# Reworking an antibody interface against a DUF4926 protein

The starting design was an antibody Fv directed at a DUF4926 domain-containing protein from Pseudarthrobacter. All structures and binding outcomes described here were computed, not measured.

Target sequence: MSKPKPLAVFRDSEEHPMNEVLADFIGSVVTVTRKDGRRHWGLLRPEVLDDYEVVMPDTGAPLATFDRQEIVELAVWSEA

Starting design: VH: QVQLQESGPGLVAPSQSLSITCTVSGFSLTDYGVNWVRQPPGKGLEWLGMIFSDSDAYYNSALKSRLSISKDNSKSQVFLKMNSLHTDDTARYYCARIEGLETDYWGQGTTLTVSS VL: DIVLTQSPASLSASVGETVTITCRASGNVAMFLAWYQQKQGKSPQLLVYSADELADGVPSRFSGSGSGTQYSLKINSLQPEDFGSYYCQHTDEDSYTFGGGTKLEIK

The predicted pose of the binder on its target:
Amino acid sequence: MSKPKPLAVFRDSEEHPMNEVLADFIGSVVTVTRKDGRRHWGLLRPEVLDDYEVVMPDTGAPLATFDRQEIVELAVWSEA
Amino acid sequence: QVQLQESGPGLVAPSQSLSITCTVSGFSLTDYGVNWVRQPPGKGLEWLGMIFSDSDAYYNSALKSRLSISKDNSKSQVFLKMNSLHTDDTARYYCARIEGLETDYWGQGTTLTVSS
Amino acid sequence: DIVLTQSPASLSASVGETVTITCRASGNVAMFLAWYQQKQGKSPQLLVYSADELADGVPSRFSGSGSGTQYSLKINSLQPEDFGSYYCQHTDEDSYTFGGGTKLEIK
Repeated sequence: MSKPKPLAVFRDSEEHPMNEVLADFIGSVVTVTRKDGRRHWGLLRPEVLDDYEVVMPDTGAPLATFDRQEIVELAVWSEA
Repeated sequence: QVQLQESGPGLVAPSQSLSITCTVSGFSLTDYGVNWVRQPPGKGLEWLGMIFSDSDAYYNSALKSRLSISKDNSKSQVFLKMNSLHTDDTARYYCARIEGLETDYWGQGTTLTVSS
Repeated sequence: DIVLTQSPASLSASVGETVTITCRASGNVAMFLAWYQQKQGKSPQLLVYSADELADGVPSRFSGSGSGTQYSLKINSLQPEDFGSYYCQHTDEDSYTFGGGTKLEIK
């Protein structure tokens, strides 16, 4: 399945801290990239405290859980 | 300062096994992934596989049956093993750091010659 | 599996010229495309990631562009140190793929 061009791409920076960027895109379909290069795709939802998860958009099935500090890049595919 | 350095046997006979060690410094293998890439003489780059910070590894599908990648975080070393060598496996072998979507730092590479 | 086809396979150009190298993917790679430079006898070096983001220390005469299945690396005002080989690369969650390369010779 091909992916369209993302609506936005954010890298962790002083201007766009990832903890703020992730919060802004709860409810969006995203791809998150970890520092080690591992990627996760899905609908972004908050987890307990500082954790987030991505879930399957149509079923809500959990796909991955991560801490905001593990993420170096966020690609946004849909608006919340 | 980020550095990666490959070391291997140089010359190996066909049907034997290859073992190459990538020693890293200036970063932790618990934080970054590592790619393995080779380049036959006069030819292009070929991805071999990668290992993520949690030690999960993925391989080029054409070579998967012959490859193994592992690491020792405490020694700052990543290991590439390849079985059943052919003369076509003659190449320069690189390890390189994965940071997010980037393969940003490369070792100088080590040459493997597979010959009788 | 995505296949990357680079063109041209080799190219000669003069110092000061502008050159463009292309990378065509067999399927949509969604901007997950990088460009590497390899000077003769040296290790590859990252030039561009995410299709159009320059890596640190890369001169602004380099630029990446493209979307979907078609991507380009442009080198403005070619310098003598720019000769060598150029590779595009696509990354997926569990695999990486390189293009076949483009050899750039300066005259």

Numbering is sequential along each chain. Binder residues carry a VH or VL label, and unlabelled residues belong to the target.

The VH loops gathered around the target's Lys35–Asp36 turn. VH Phe52 lay against Asp36, Gly37 and Arg38, while VH Asp54 and Asp56 formed salt bridges with Arg38. CDR-H3 reached Arg11, Arg39 and Glu73, and VL covered Arg39, Trp77 and the N-terminal stretch. Each trial altered the best design so far, called the template.

## Trial 1

VH Glu99 to Trp was paired with VH Leu101 to Gln. The glutamate had formed a salt bridge with Arg11, and the leucine had rested on Thr33, Arg39 and Glu73. The result was likely a poorer binder than the template.

VH Trp99 met Val72, and VH Gln101 hydrogen-bonded to Arg39 and Glu73. However, VH Gly33 lost its backbone bond to Asp36, suggesting that the pair disturbed the fit around the turn.

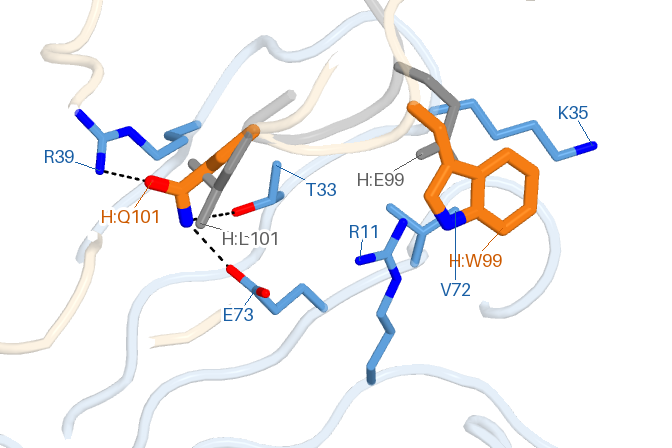
VH Glu99 to Trp and Leu101 to Gln near Arg11, Arg39, Val72 and Glu73, with old side chains gray, new ones orange and target residues blue. In every panel, a dashed line is a polar contact in that particular model; some don't hold up in repeat predictions, and the text doesn't count them.

## Trial 2

VH Tyr32 to Asn changed a residue lying against Lys35, while VH Leu101 to Ser shortened the side chain facing Thr33, Arg39 and Glu73. This binder was predicted to engage the target more tightly and became the template.

VH Ser101 hydrogen-bonded to Arg39 and Glu73, VH Asn32 only grazed the turn, and VH Glu99 switched from Arg11 to Lys35. A small hydroxyl plausibly suited the charged pair, though neither swap was tested alone.

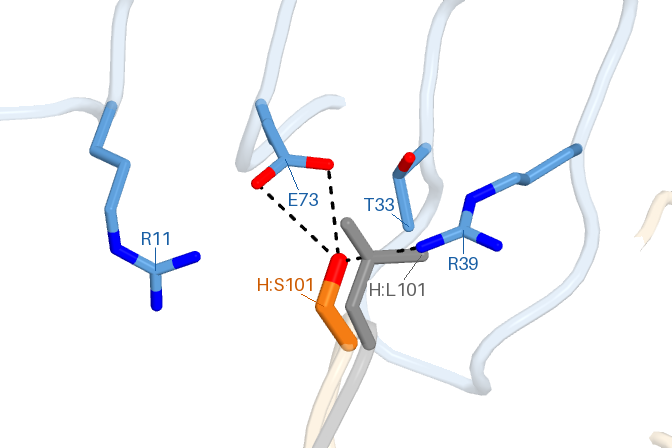
VH Leu101 to Ser beside Thr33, Arg39 and Glu73.

## Trial 3

VH Phe52 to Asn, Glu99 to Tyr and Ser101 to Trp came together. The old residues had contacted Asp36 through Arg38, Lys35, and Arg39 with Glu73, respectively. All told, the variant was expected to bind far more weakly.

No reliable pose emerged, so contacts could not explain the result. Tryptophan may have crowded the serine's site.

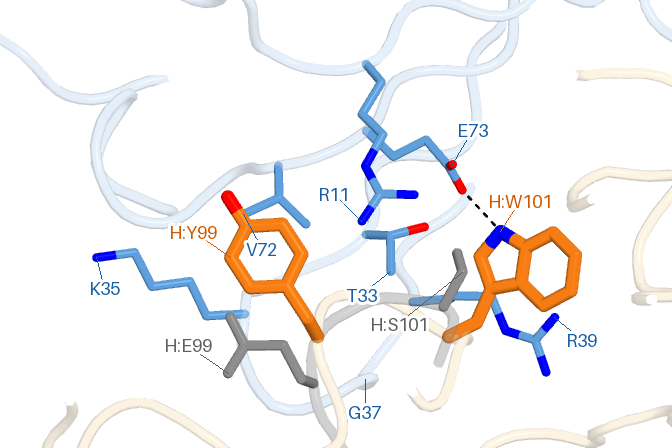
VH Glu99 to Tyr and Ser101 to Trp, with Lys35, Arg39 and Glu73.

## Trial 4

VH Ser53 to Val removed a hydrogen-bonding partner of Asp36, and VH Glu99 to Tyr removed the salt bridge to Lys35. Predicted binding was on par with the template, which stayed.

VH Val53 still touched Asp36, and VH Tyr99 lay against Lys35 and Val72. Nonpolar contact may have offset the lost polar bonds.

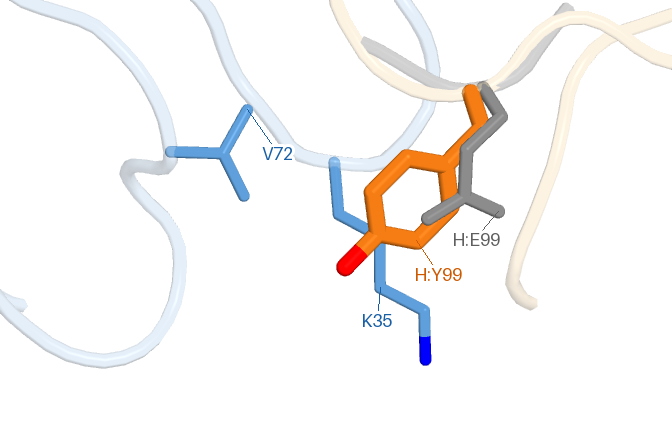
VH Glu99 to Tyr beside Lys35 and Val72.

## Trial 5

VL Glu93 to Phe replaced a residue that paired with Lys3 and touched Arg39. The binder was modelled to engage the target about as tightly as the template, and the swap was not kept.

The ring settled against Thr31, Arg39 and Trp41, apparently an even trade for the salt bridge and a lost hydrogen bond from VL Thr91 to Arg39.

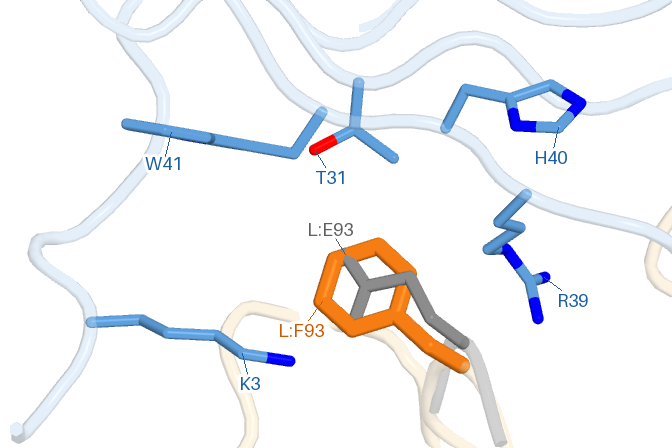
VL Glu93 to Phe among Lys3, Thr31, Arg39 and Trp41.

## Trial 6

VL Phe32 to Asp removed a ring touching Thr31, Arg39, Ala75 and Trp77. Overall, the variant was predicted to bind no differently, and the template stood.

VL Asp32 formed a salt bridge with Arg39, which probably compensated for the ring. Arginine can suit either partner, since its flat, charged end accepts both aromatics and carboxylates.

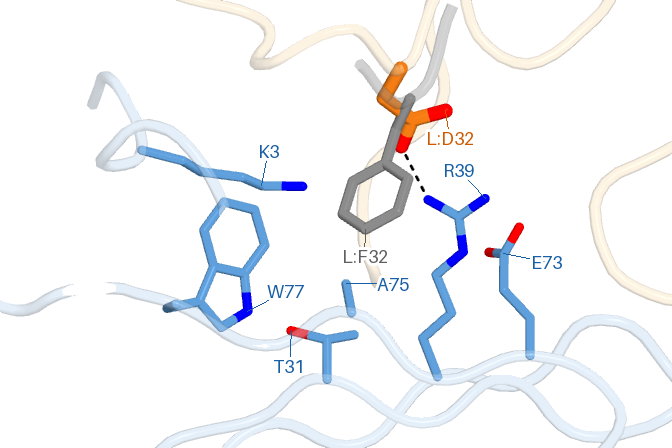
VL Phe32 to Asp near Thr31, Arg39, Ala75 and Trp77.

## Trial 7

VH Asn32 to Tyr, VH Ser101 to Lys and VL Met31 to Tyr were combined. The asparagine had skimmed the turn, the serine had bonded to Arg39 and Glu73, and the methionine had touched Pro6. This was likely a weaker binder than the template.

VH Lys101 paired with Glu73, and VL Tyr31 met Lys5 and Pro6. Yet VH Glu99 left Lys35 and VH Gly33 lost its bond to Asp36, losses that perhaps outweighed the gains.

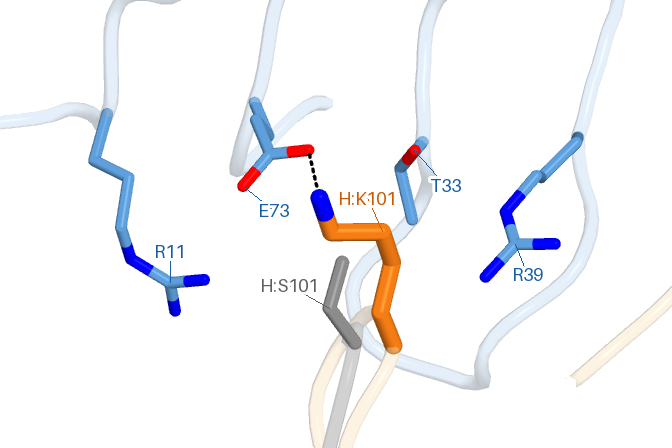
VH Ser101 to Lys beside Arg39 and Glu73.

## Trial 8

VH Phe52 to Asn, now alone, removed the ring spanning Asp36, Gly37 and Arg38. The binder was computed to engage the target less tightly than the template.

VH Asn52 reached only Asp36. VH Asp56 lost Arg38, and VH Gly33 lost its backbone bond, so the broad ring probably supported neighboring contacts as well as making its own.

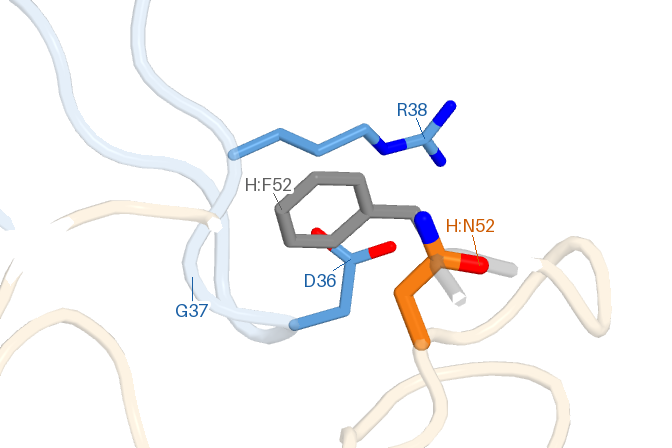
VH Phe52 to Asn against Asp36, Gly37 and Arg38.

## Trial 9

VH Glu99 to Asn shortened and neutralized the salt-bridge partner of Lys35. On balance, the variant was predicted to bind more strongly, and it became the template.

VH Asn99 hydrogen-bonded to Lys35, and VH Asp31 now touched that lysine too, although VL Glu93 lost its bridge to Lys3. A compact polar group seemed to fit Lys35 better than a longer, charged one.

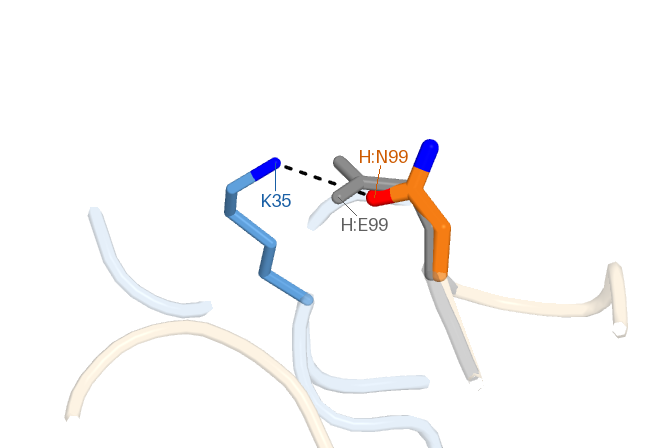
VH Glu99 to Asn beside Lys35.

## Trial 10

This trial joined VH Asp54 to Thr, VL Tyr49 to Arg and VL Thr91 to Val. The aspartate had paired with Arg38, the tyrosine had brushed Arg11, and the threonine had hydrogen-bonded to Arg39. The result was likely a much poorer binder.

VH Thr54 and VL Val91 hardly reached their arginines, while VL Arg49 brought positive charge close to Arg11. Each change plausibly hurt on this basic surface, but their shares were unresolved.

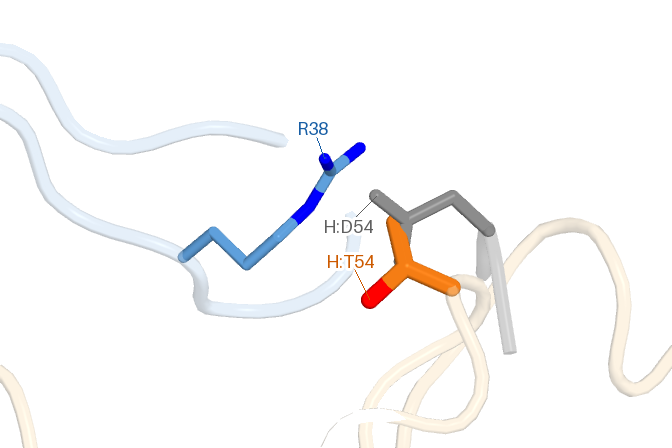
VH Asp54 to Thr beside Arg38.

## Trial 11

VL Phe32 to Pro replaced the ring then resting on Thr31, Arg39 and Trp77. The binder was expected to hold the target less tightly than the template.

VL Pro32 touched only Glu73, and VL Asn28 and Met31 lost Lys3 and Pro6. Proline offered Arg39 neither an aromatic face nor a charge, and may have reshaped CDR-L1.

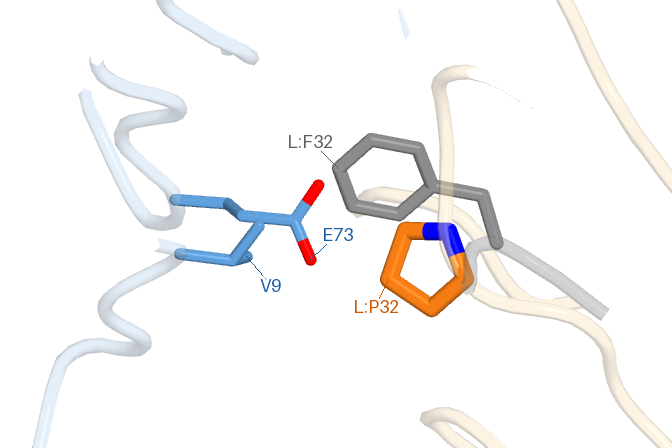
VL Phe32 to Pro near Val9 and Glu73, with the old binder overlaid on the new pose.

## Trial 12

VH Gly100 to Ala, VL Met31 to Ile and VL Glu93 to Phe were made together. The glycine had shared a backbone bond with Lys35, the methionine had touched Pro6, and the glutamate by now lacked a stable partner. Altogether, the variant was predicted to bind more strongly and became the template.

VH Ala100 and VL Ile31 preserved those contacts, while VL Phe93 lay against Arg39, His40 and Trp41. The ring may have helped now that it displaced no salt bridge, or alanine may have steadied CDR-H3. With the ring neutral in trial 5, no single swap could be credited.

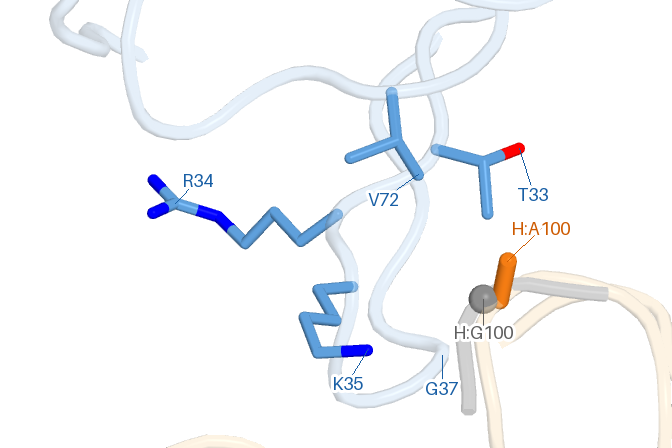
VH Gly100 to Ala near Thr33, Arg34, Lys35 and Val72.

## Trial 13

VL Ala30 to Val enlarged a residue touching Trp77. This gave what was likely a poorer binder than the template.

VL Val30 still met Trp77, and VL Thr91 gained a hydrogen bond to Arg39, so the contacts left the decline unexplained.

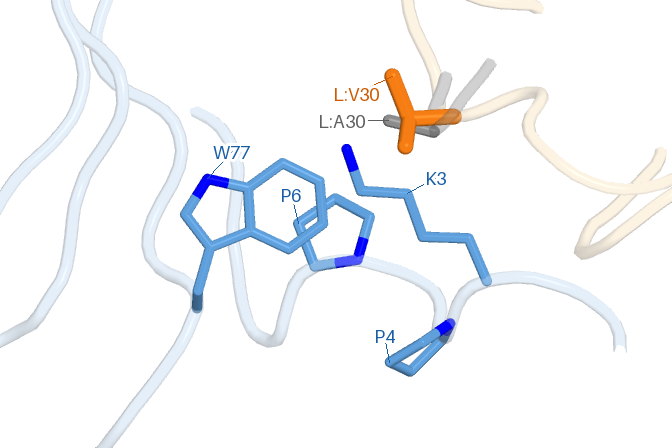
VL Ala30 to Val near Pro4 and Trp77, with the old binder overlaid on the new pose.

## Trial 14

VH Ser53 to Gly and VH Asn99 to His changed residues hydrogen-bonded to Asp36 and Lys35, respectively. The binder was modelled to engage the target far less tightly.

VH Gly53 kept only the backbone bond, and VH His99 scarcely reached Lys35. Unlike trial 4, these swaps offered no replacement packing, which may explain the difference.

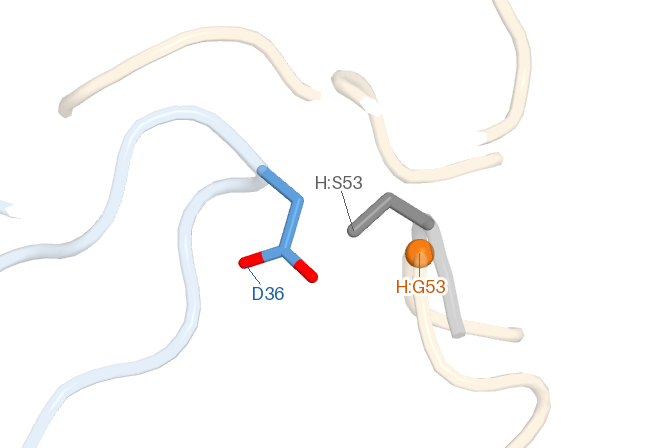
VH Ser53 to Gly beside Asp36.

## Trial 15

VH Asn99 to Arg replaced the hydrogen-bonding partner of Lys35. In sum, the variant was predicted to bind much more weakly.

VH Arg99 lay close to the like-charged Arg39, and the backbone bonds from VH Gly33 and Ala100 to the turn vanished. Repulsion and length together probably unseated the turn.

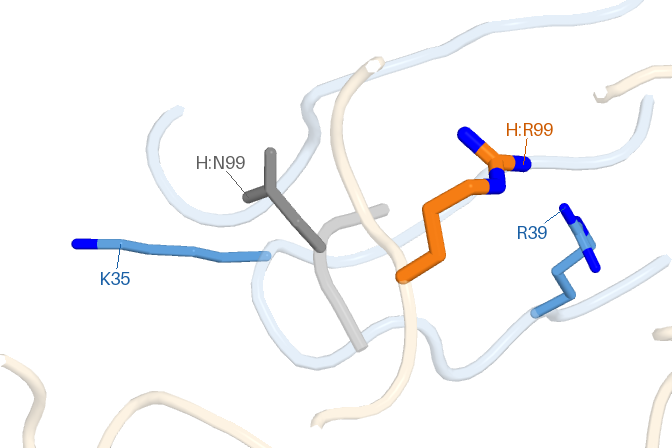
VH Asn99 to Arg near Lys35 and Arg39.

## Trial 16

VL Phe32 to Leu altered the contact with Thr31 and Arg39, while VL Tyr96 to Asn removed a ring grazing Gly37. The pair likely made a far poorer binder.

VL Leu32 retained only Arg39, VL Asn96 had no lasting contact, and VL Thr91 lost its backbone bond to Arg39. Removing both rings may have loosened the site around that arginine.

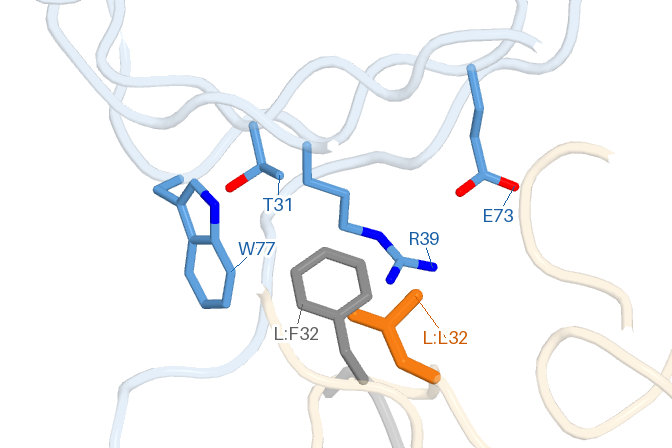
VL Phe32 to Leu near Thr31, Arg39 and Trp77.

## Trial 17

VL Ala30 to Ser and VL Ile31 to Val changed the residues touching Trp77 and Pro6, respectively. The binder was computed to engage the target less tightly than the template.

VL Ser30 only skimmed Pro4 and Trp77, while VL Val31 kept Pro6. Less nonpolar coverage was a plausible cause.

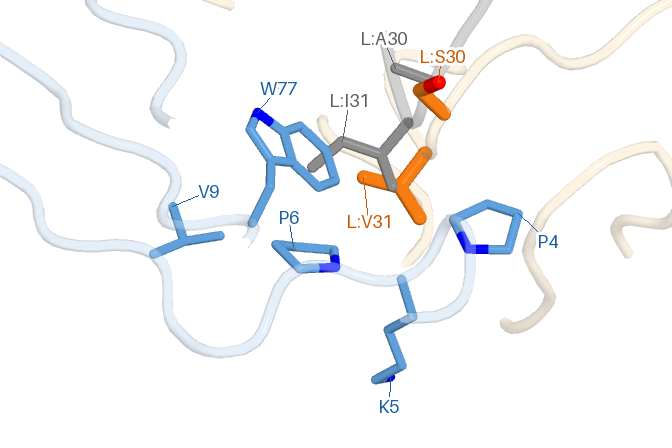
VL Ala30 to Ser and Ile31 to Val near Pro4, Pro6 and Trp77.

## Trial 18

VH Tyr58 to Leu changed a residue without stable target contact, and VL Phe32 to Thr removed the ring on Thr31 and Arg39. All told, the variant was expected to bind far more weakly.

VH Leu58 remained out of contact, VL Thr32 hardly met Arg39, and VL Ala30 lost Trp77. Threonine probably could not replace the ring, though an indirect effect of the VH swap remained possible.

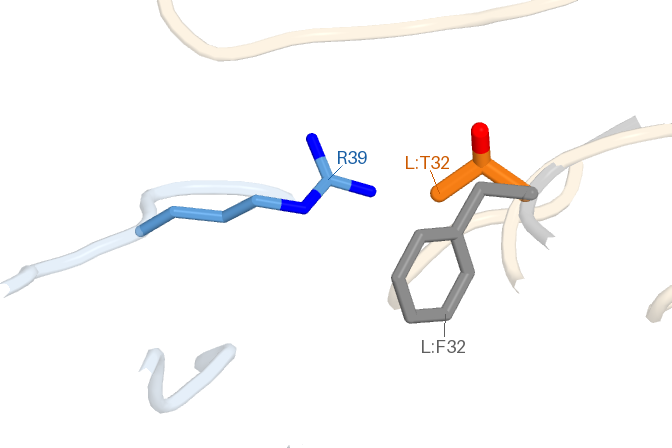
VL Phe32 to Thr near Arg39, with the old binder overlaid on the new pose.

## The best design

The design from trial 12 was best overall, with a confidently modelled interface and far stronger predicted binding than the start. It carried VH Asn32, Asn99, Ala100 and Ser101, plus VL Ile31 and Phe93.

Final design: VH: QVQLQESGPGLVAPSQSLSITCTVSGFSLTDNGVNWVRQPPGKGLEWLGMIFSDSDAYYNSALKSRLSISKDNSKSQVFLKMNSLHTDDTARYYCARINASETDYWGQGTTLTVSS VL: DIVLTQSPASLSASVGETVTITCRASGNVAIFLAWYQQKQGKSPQLLVYSADELADGVPSRFSGSGSGTQYSLKINSLQPEDFGSYYCQHTDFDSYTFGGGTKLEIK

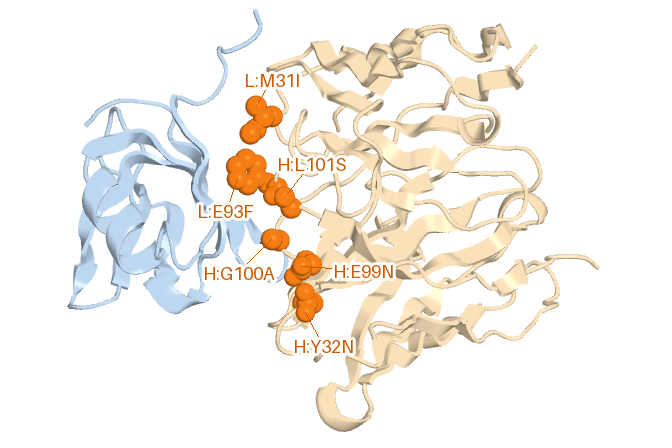
The final complex, with the target pale blue, the binder pale orange and side chains differing from the start as orange spheres.

## What this target wants

The predictions favored a close fit around Lys35 through Arg39. Backbone bonds from VH Gly33 and Ala100 held the turn, supported by an aromatic ring at VH 52 and a compact, neutral hydrogen-bonding side chain at VH 99. The best design also kept VH Ser53 on Asp36, acids at VH 54 and 56 against Arg38, and a small hydroxyl at VH 101 for Arg39 and Glu73, though these were never tested singly.

On VL, Arg39 was best served by phenylalanine or aspartate at position 32, with the backbone of VL Thr91 bonded alongside. Alanine at VL 30 suited Trp77, while VL Ile31 and Phe93 covered Pro6 and Trp41 as part of a favorable combination.

The predictions argued against positive charge near the target's arginines, especially at VH 99, against long or bulky residues at VH 101, and against giving up interface rings without a compensating interaction.